# Designing a minibinder against arsenate reductase

A cysteine sits in a loop of arsenate reductase from Mortierellaceae, surrounded by an arginine-rich surface. A 93-residue minibinder is modelled against this site. Every structure and binding effect described here is computed, with nothing measured in the lab.

Target sequence: MSSAVRTITFFHNPRCSTSRNAAKLLETAAESGPKKGAFQIDTIEYLKEPLTKEQVKEILSFLDAERKPEVFSNFLRKDAPAAQSIEQVQEIIASDPAHMQRPLVVDWSAGKAVIGRPAEAVLDIINDL

Starting binder: SEERERRRERRERRYIREEDEFQEIINKFFVGPRAAITEFLAKKFGLNEAQKQELNTILLNLFAPIQVYLENEFEDKLDKRDKEEEEIDELLQ

Predicted complex (target, then binder):
């Protein structure tokens, strides 16, 4: 943990300018500044490698969805069906991964996730490193 | 078909270009001005680095709802157009 470089998973859509901007912000932070060398980015194009139902459940738990009902709608794009439960979000993402809001960054070992809207918010994933 | 695939490629290049053009608008009206306000006030009031970062976070949270609303509306419009054009290609097949 503290003796190894932290891996941050970045769920990316290269068609999306917000996702590209967030990727640049994290890349810059990994190469310079106070968090240099503390983490590395593992990028996944979620449209080609969709999130599993278990991953969706874990991420919604990291976002505290049971206490924050707005998390269900924030996790999804505006044109997605409405969701009021983890199970409904799991089914929506399984039916079409394009319904997921992007970018999404996750630190699995810390149990932390951030939706990068605006893109600068992704830097919150590395604040405690 | 090759012609259908070429149309899809042209639509993809257009989509990327339009996303980049929109990001330039976001930079001009949200990101740049926010940074300029932060730098000006930090200099004016002699803020240290921690205070400057706190100010930047406050300004980000203040502007974020409007910025995100516009980003979501723009992307929804692009995606609807993209879907409609692909449906037309399917009907012409």
């Amino acid at each position: 943990m503290s003796s190894a470089v932290r891996t941050i998973t970045f769920f990316h859509n290269p068609r999306c300018s917000t996702s590209r901007n967030a990727a640049k912000l994290l890349e810059t932070a990994a190469e310079s500044g106070p968090k240099k060398g503390a983490f590395q980015i593992d990028t996944i194009e979620y449209l080609k490698e969709p999130l599993t139902k278990e991953q969706v459940k874990e991420i919604l738990s990291f976002l505290d969805a049971e206490r924050k009902p707005e998390v269900f709608s924030n996790f999804l794009r505006k044109d997605a069906p409405a969701a009021q439960s983890i199970e409904q979000v799991q089914e929506i993402i399984a039916s079409d991964p394009a319904h997921m809001q992007r970018p999404l960054v996750v630190d699995w070992s810390a149990g932390k996730a951030v939706i990068g809207r605006p893109a600068e918010a992704v830097l919150d994933i590395i604040n405690d490193l | 078909s090759e012609e259908r695939e070429r149309r899809r490629e042209r639509r993809e290049r257009r989509y990327i270009r339009e996303e980049d053009e929109f990001q330039e608008i976001i930079n001009k009206f949200f990101v740049g001005p926010r940074a300029a306000i932060t730098e000006f006030l930090a200099k004016k009031f002699g803020l240290n680095e921690a205070q400057k970062q706190e100010l930047n976070t406050i300004l980000l949270n203040l502007f974020a709802p409007i910025q995100v609303y516009l980003e979501n509306e723009f992307e929804d419009k692009l995606d609807k157009r993209d879907k409609e054009e692909e449906e037309i290609d399917e009907l012409l097949q």

The binder's first helix faces target Arg15, Cys16, Ser17 and Arg20. Its second runs past target Pro118 and Arg117 toward the loop holding Arg77 and Lys78. All mutations are in the binder, and each variant is compared with its parent, the best design so far.

1. The first variant combines Glu19→Gln, Val68→Asn and Asn72→Asp. In the first helix, Glu19 hydrogen-bonds to target Ser17. In the second, Val68 rests against target Arg117 and Pro118, while Asn72 grazes target Gln101 and Arg117. Predicted binding is improved, and this becomes the parent. Gln19 keeps the Ser17 bonds, adds one to the target's Arg15 backbone and touches Cys16. Asn68 bonds to the backbone of target Arg117, and Asp72 pairs with its charge. Any of these additions could explain the gain.

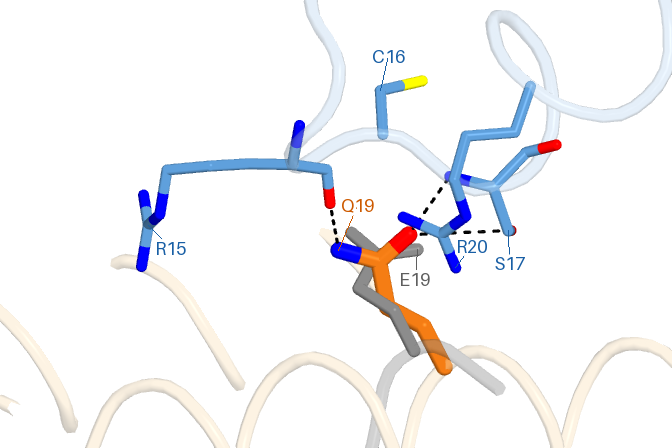
Glu19→Gln beside target Arg15, Cys16, Ser17 and Arg20, with the old side chain gray, the new one orange and target residues blue. In every panel, a dashed line is a polar contact in that particular model; the discussion ignores those that don't recur across predictions.

2. Gln19→Ala removes the amide bonded to target Arg15 and Ser17, while Ala64→Tyr enlarges a side chain lying against target Pro118. Predicted binding is reduced. The binder shifts, and although Tyr64 still meets Pro118, Ala19 has no lasting contact. Either the lost hydrogen bonds or the added bulk may be responsible.

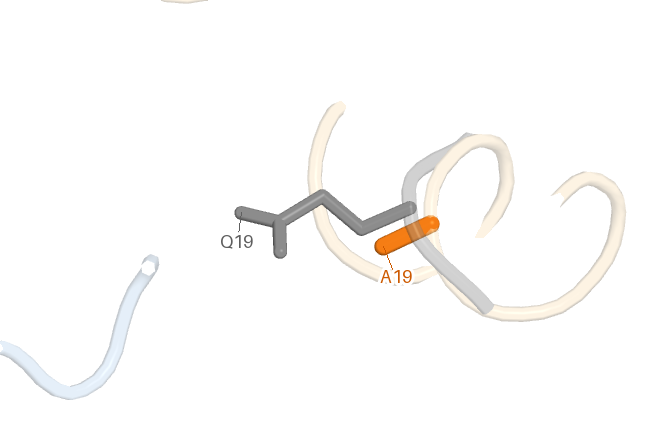
Gln19→Ala, with the old binder laid onto the new pose and no target residue near enough to draw.

3. Asp76→Leu replaces a second-helix acid that only brushes target Lys78. The result is improved predicted binding, so Leu76 is carried forward. It nestles against target Lys78 and Asp79. Leucine probably offers a better surface for the lysine's hydrocarbon stretch while removing a negative charge near the target's aspartate.

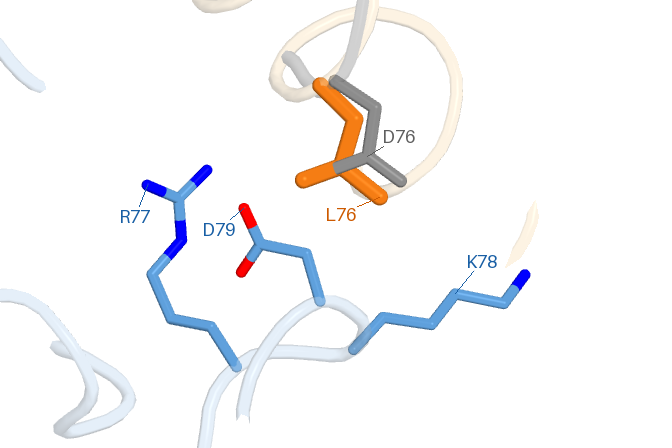
Asp76→Leu beside target Arg77, Lys78 and Asp79.

4. Gln19→Ser, Asn68→Gln and Glu73→Gln alter the partners of target Arg15 through Ser17, Arg117 and Lys78, respectively. Together they reduce predicted binding. Ser19 hardly reaches the target, Gln68 touches Arg117 without the backbone bond, and Gln73 loses the salt bridge. Side-chain length and charge may both matter, though their effects cannot be separated here.

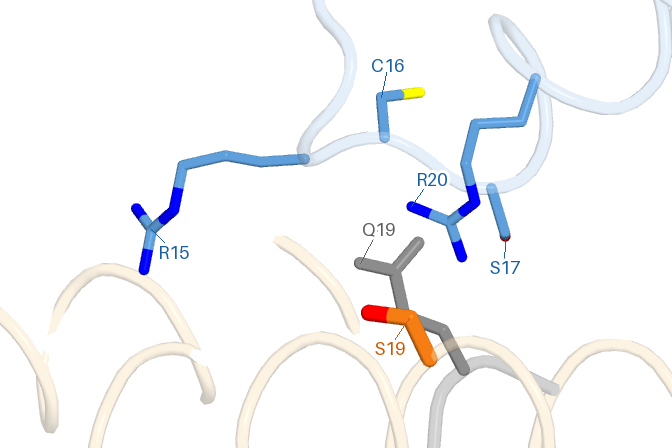
Gln19→Ser with target Arg15, Cys16, Ser17 and Arg20.

5. Next come Leu60→Asn and Leu76→Val. In the second helix, Leu60 covers target Pro118, Glu120 and Ala121, and Leu76 meets target Lys78 and Asp79. Predicted binding is reduced. Asn60 makes no stable contact and Val76 retains only target Asp79, suggesting a cost from lost nonpolar packing.

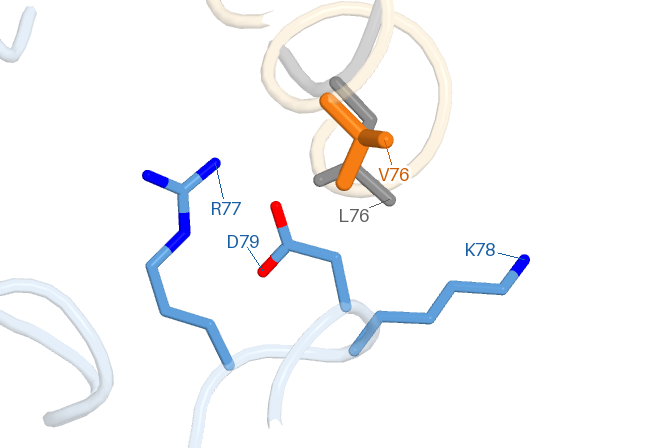
Leu76→Val near target Arg77, Lys78 and Asp79.

6. Leu60→Phe and Ala64→Ile enlarge residues that lie on target Pro118, and Asp79→Pro removes the binder's salt bridge from that position to target Arg77. Predicted binding is greatly reduced. The binder cannot be placed reliably, so no new contacts explain the result. Crowding at Pro118 is plausible, as is disruption of the helix by proline.

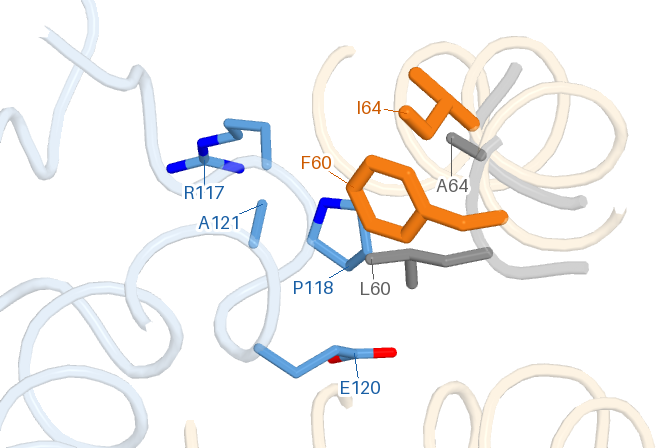
Leu60→Phe and Ala64→Ile with target Arg117, Pro118, Glu120 and Ala121.

7. Gln19→Arg, on its own, replaces the amide that bonds to the target backbone at Arg15 and Ser17. This sharply reduces predicted binding. Arg19 lies against the similarly charged target Arg20, which loses its salt bridge to binder Asp20. Repulsion likely compounds the loss of hydrogen bonds.

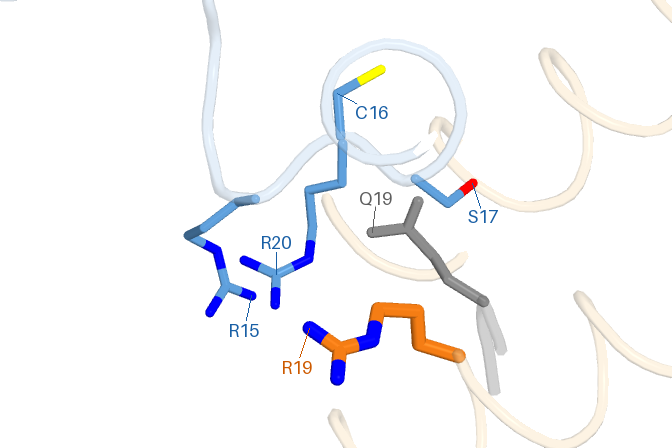
Gln19→Arg beside target Arg15, Cys16, Ser17 and Arg20.

8. Asp20→Asn and Asp79→Pro change acids paired with target Arg20 and Arg77, respectively. A large reduction in predicted binding follows. Neither new residue holds a contact, and binder Gln19 loses its bond to the target's Ser17 backbone. The missing salt bridges probably contribute, and proline may also distort the second helix.

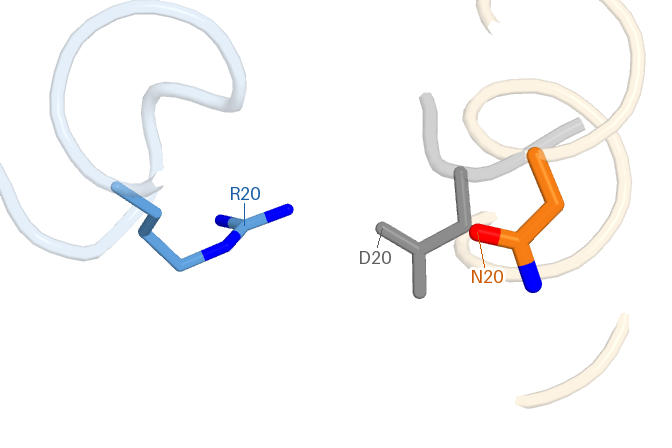
Asp20→Asn with target Arg20.

9. This variant carries Gln23→His, Leu60→Tyr and Glu73→Trp. Gln23 skims target Ser17 and Asn21, Leu60 covers the patch around target Pro118, and Glu73 pairs with target Lys78. Predicted binding is reduced. His23 gains a hydrogen bond to Asn21, but Tyr60 misses target Ala121 and Trp73 finds no steady partner. The losses appear to outweigh the new bond.

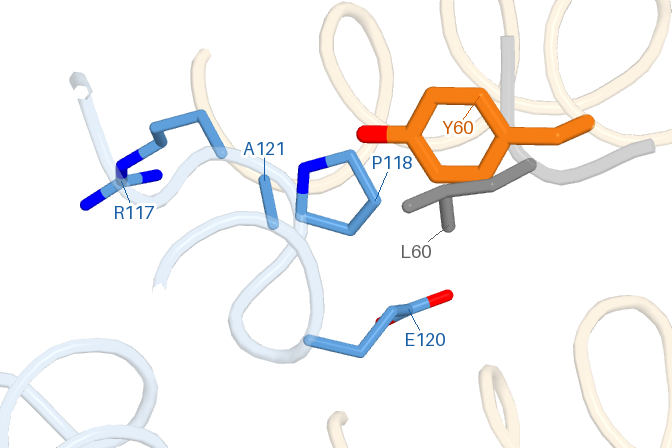
Leu60→Tyr near target Arg117, Pro118, Glu120 and Ala121.

10. Asp20→Phe, Leu60→Val and Glu75→Tyr arrive together. Asp20 pairs with target Arg20, Leu60 sits on the target's Pro118 patch, and Glu75 pairs with target Arg102 and Arg117. Predicted binding is strongly reduced. The binder adopts a different pose, with Val60 on target Lys24 and Leu25, Tyr75 on target Pro14 and Arg15, and Phe20 unengaged. The original residues may help set its orientation.

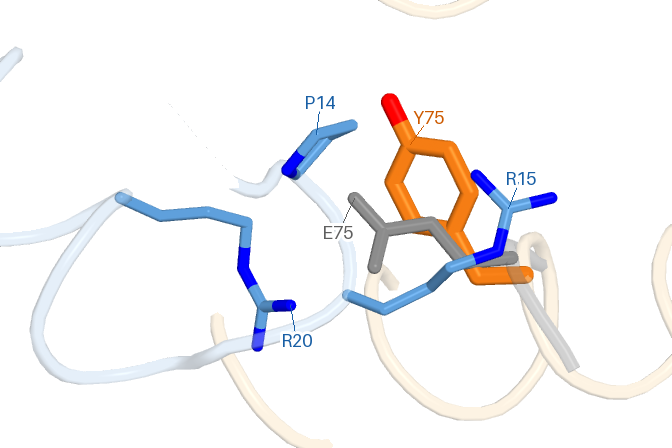
Glu75→Tyr with target Pro14, Arg15 and Arg20, the old binder laid onto the new pose.

11. Ile16→Glu, Gln19→Glu and Leu76→Ile affect, in turn, the contacts with target Arg20, with Arg15 through Ser17, and with Lys78 and Asp79. The combination greatly reduces predicted binding. Glu16 scarcely touches the target, Glu19 lacks the Arg15 backbone bond, and binder Glu12 lets go of target Arg15. Ile76 keeps the leucine's partners, so the first-helix mutations seem the likelier cause.

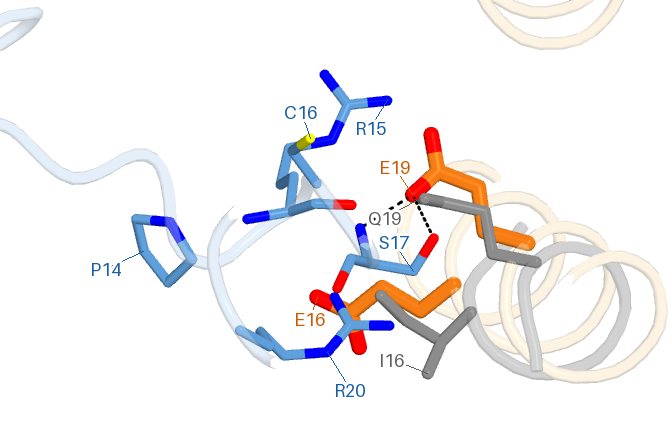
Gln19→Glu and Ile16→Glu with target Pro14, Arg15, Cys16, Ser17 and Arg20.

12. Tyr15→Asp swaps a ring resting on target Arg15 for a short acid. Predicted binding is reduced. Despite its opposite charge, Asp15 only grazes the arginine, and binder Gln19 loses its bonds to target Ser17. The ring may both supply packing and keep the first helix in position.

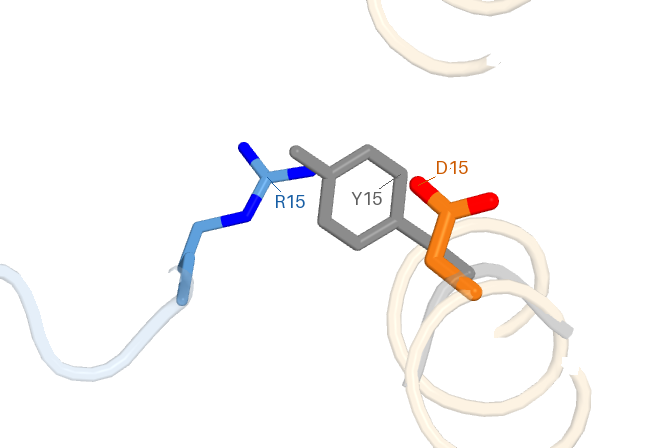
Binder Tyr15→Asp beside target Arg15.

13. Leu60→Ser shortens the side chain covering target Pro118, Glu120 and Ala121. This single mutation reduces predicted binding. Ser60 has no persistent contact, and binder Gln67 also leaves Pro118. A small polar group seems unable to replace leucine on this largely nonpolar patch.

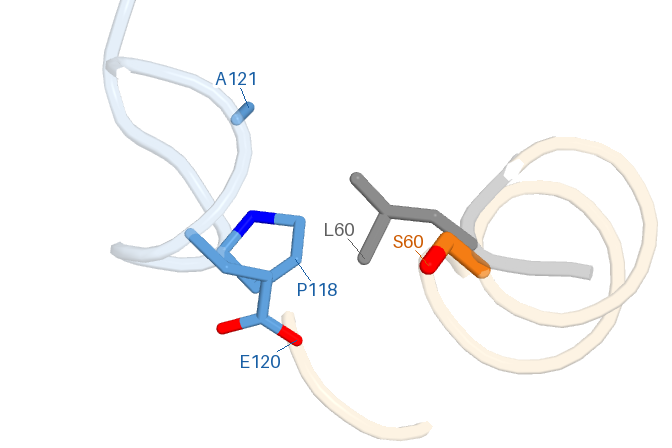
Leu60→Ser with target Pro118, Glu120 and Ala121.

14. Gln19→Lys changes the hydrogen-bonding partner of target Arg15 and Ser17, while Asp72→Glu lengthens the acid paired with target Arg117. Predicted binding is much reduced. Lys19 touches Ser17 without bonding, and Glu72 trades its salt bridge for hydrogen bonds to target Gln101 and the Lys78 backbone. As with arginine, a positive charge at position 19 probably fits poorly, though Glu72 may share the blame.

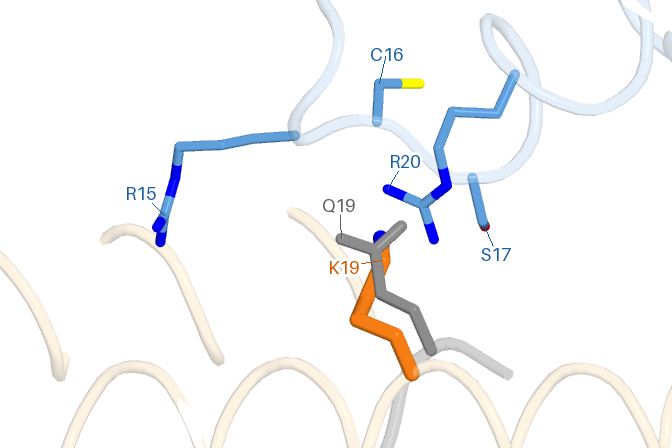
Gln19→Lys near target Arg15, Cys16, Ser17 and Arg20.

15. Tyr15→Arg and Gln19→Glu replace the ring on target Arg15 and the amide bonded to its backbone. The pair reduces predicted binding. The binder's new arginine sits near the positive charges of target Arg15 and Arg102, and Glu19 bonds only to target Ser17. Repulsion is a likely factor, as is a charged glutamate's inability to donate a hydrogen bond.

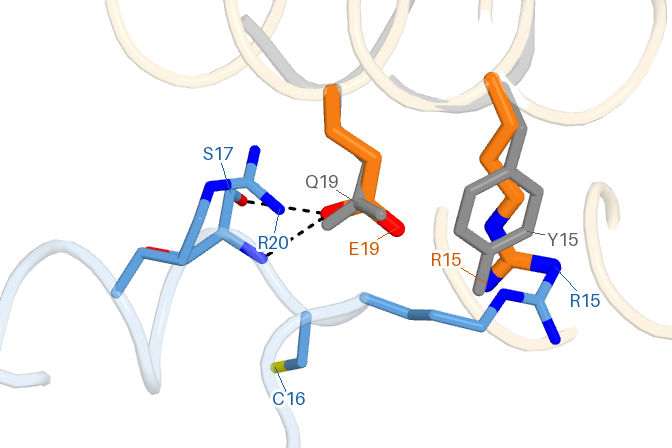
Gln19→Glu and Tyr15→Arg with target Arg15, Cys16, Ser17 and Arg20.

16. Glu71→Met changes a residue that lightly touches target Thr18 and Arg117, and Asp79→Glu extends the acid paired with target Arg77. Predicted binding is improved, and both mutations are kept. Glu79 reaches target Arg102 as well as Arg77, although binder Asp82 loses its salt bridge to target Arg15. The longer reach may explain the gain. Met71 makes only glancing contacts, which leave its role unclear.

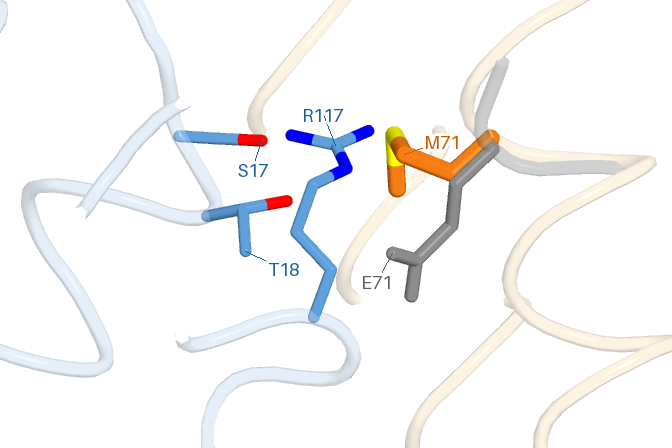
Glu71→Met beside target Ser17, Thr18 and Arg117.

Variant 16 is the best design overall, carrying Glu19→Gln, Val68→Asn, Glu71→Met, Asn72→Asp, Asp76→Leu and Asp79→Glu. Its predicted binding is greatly improved over the start, and its interface is modelled with confidence.

Final binder: SEERERRRERRERRYIREQDEFQEIINKFFVGPRAAITEFLAKKFGLNEAQKQELNTILLNLFAPIQNYLMDEFELKLEKRDKEEEEIDELLQ

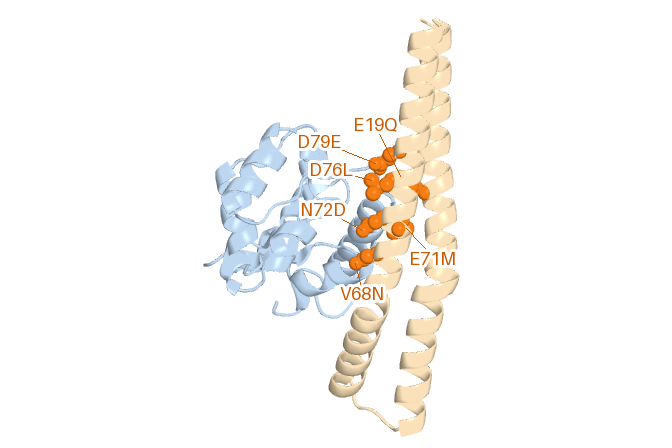
The final complex, with the target pale blue, the binder pale orange and side chains that differ from the start as orange spheres.

Against this target, the predictions favor amides that reach its backbone: binder Gln19 at target Arg15 and Ser17, and binder Asn68 at target Arg117. They also favor packing from binder Tyr15 on target Arg15, Leu60 on the target's Pro118 patch and Leu76 on target Lys78 and Asp79. Acids at binder positions 20, 72, 73, 75 and 79 complement the surrounding arginines and lysine. Single mutations support the choices at 15, 19, 60 and 76, while the rest are inferred from combinations.

The predictions disfavor positive charge at binder position 19, a charged replacement for Tyr15 and small polar residues at 60. With less certainty, they also argue against extra bulk at 60 and 64, proline at 79 and removing the acids that form salt bridges.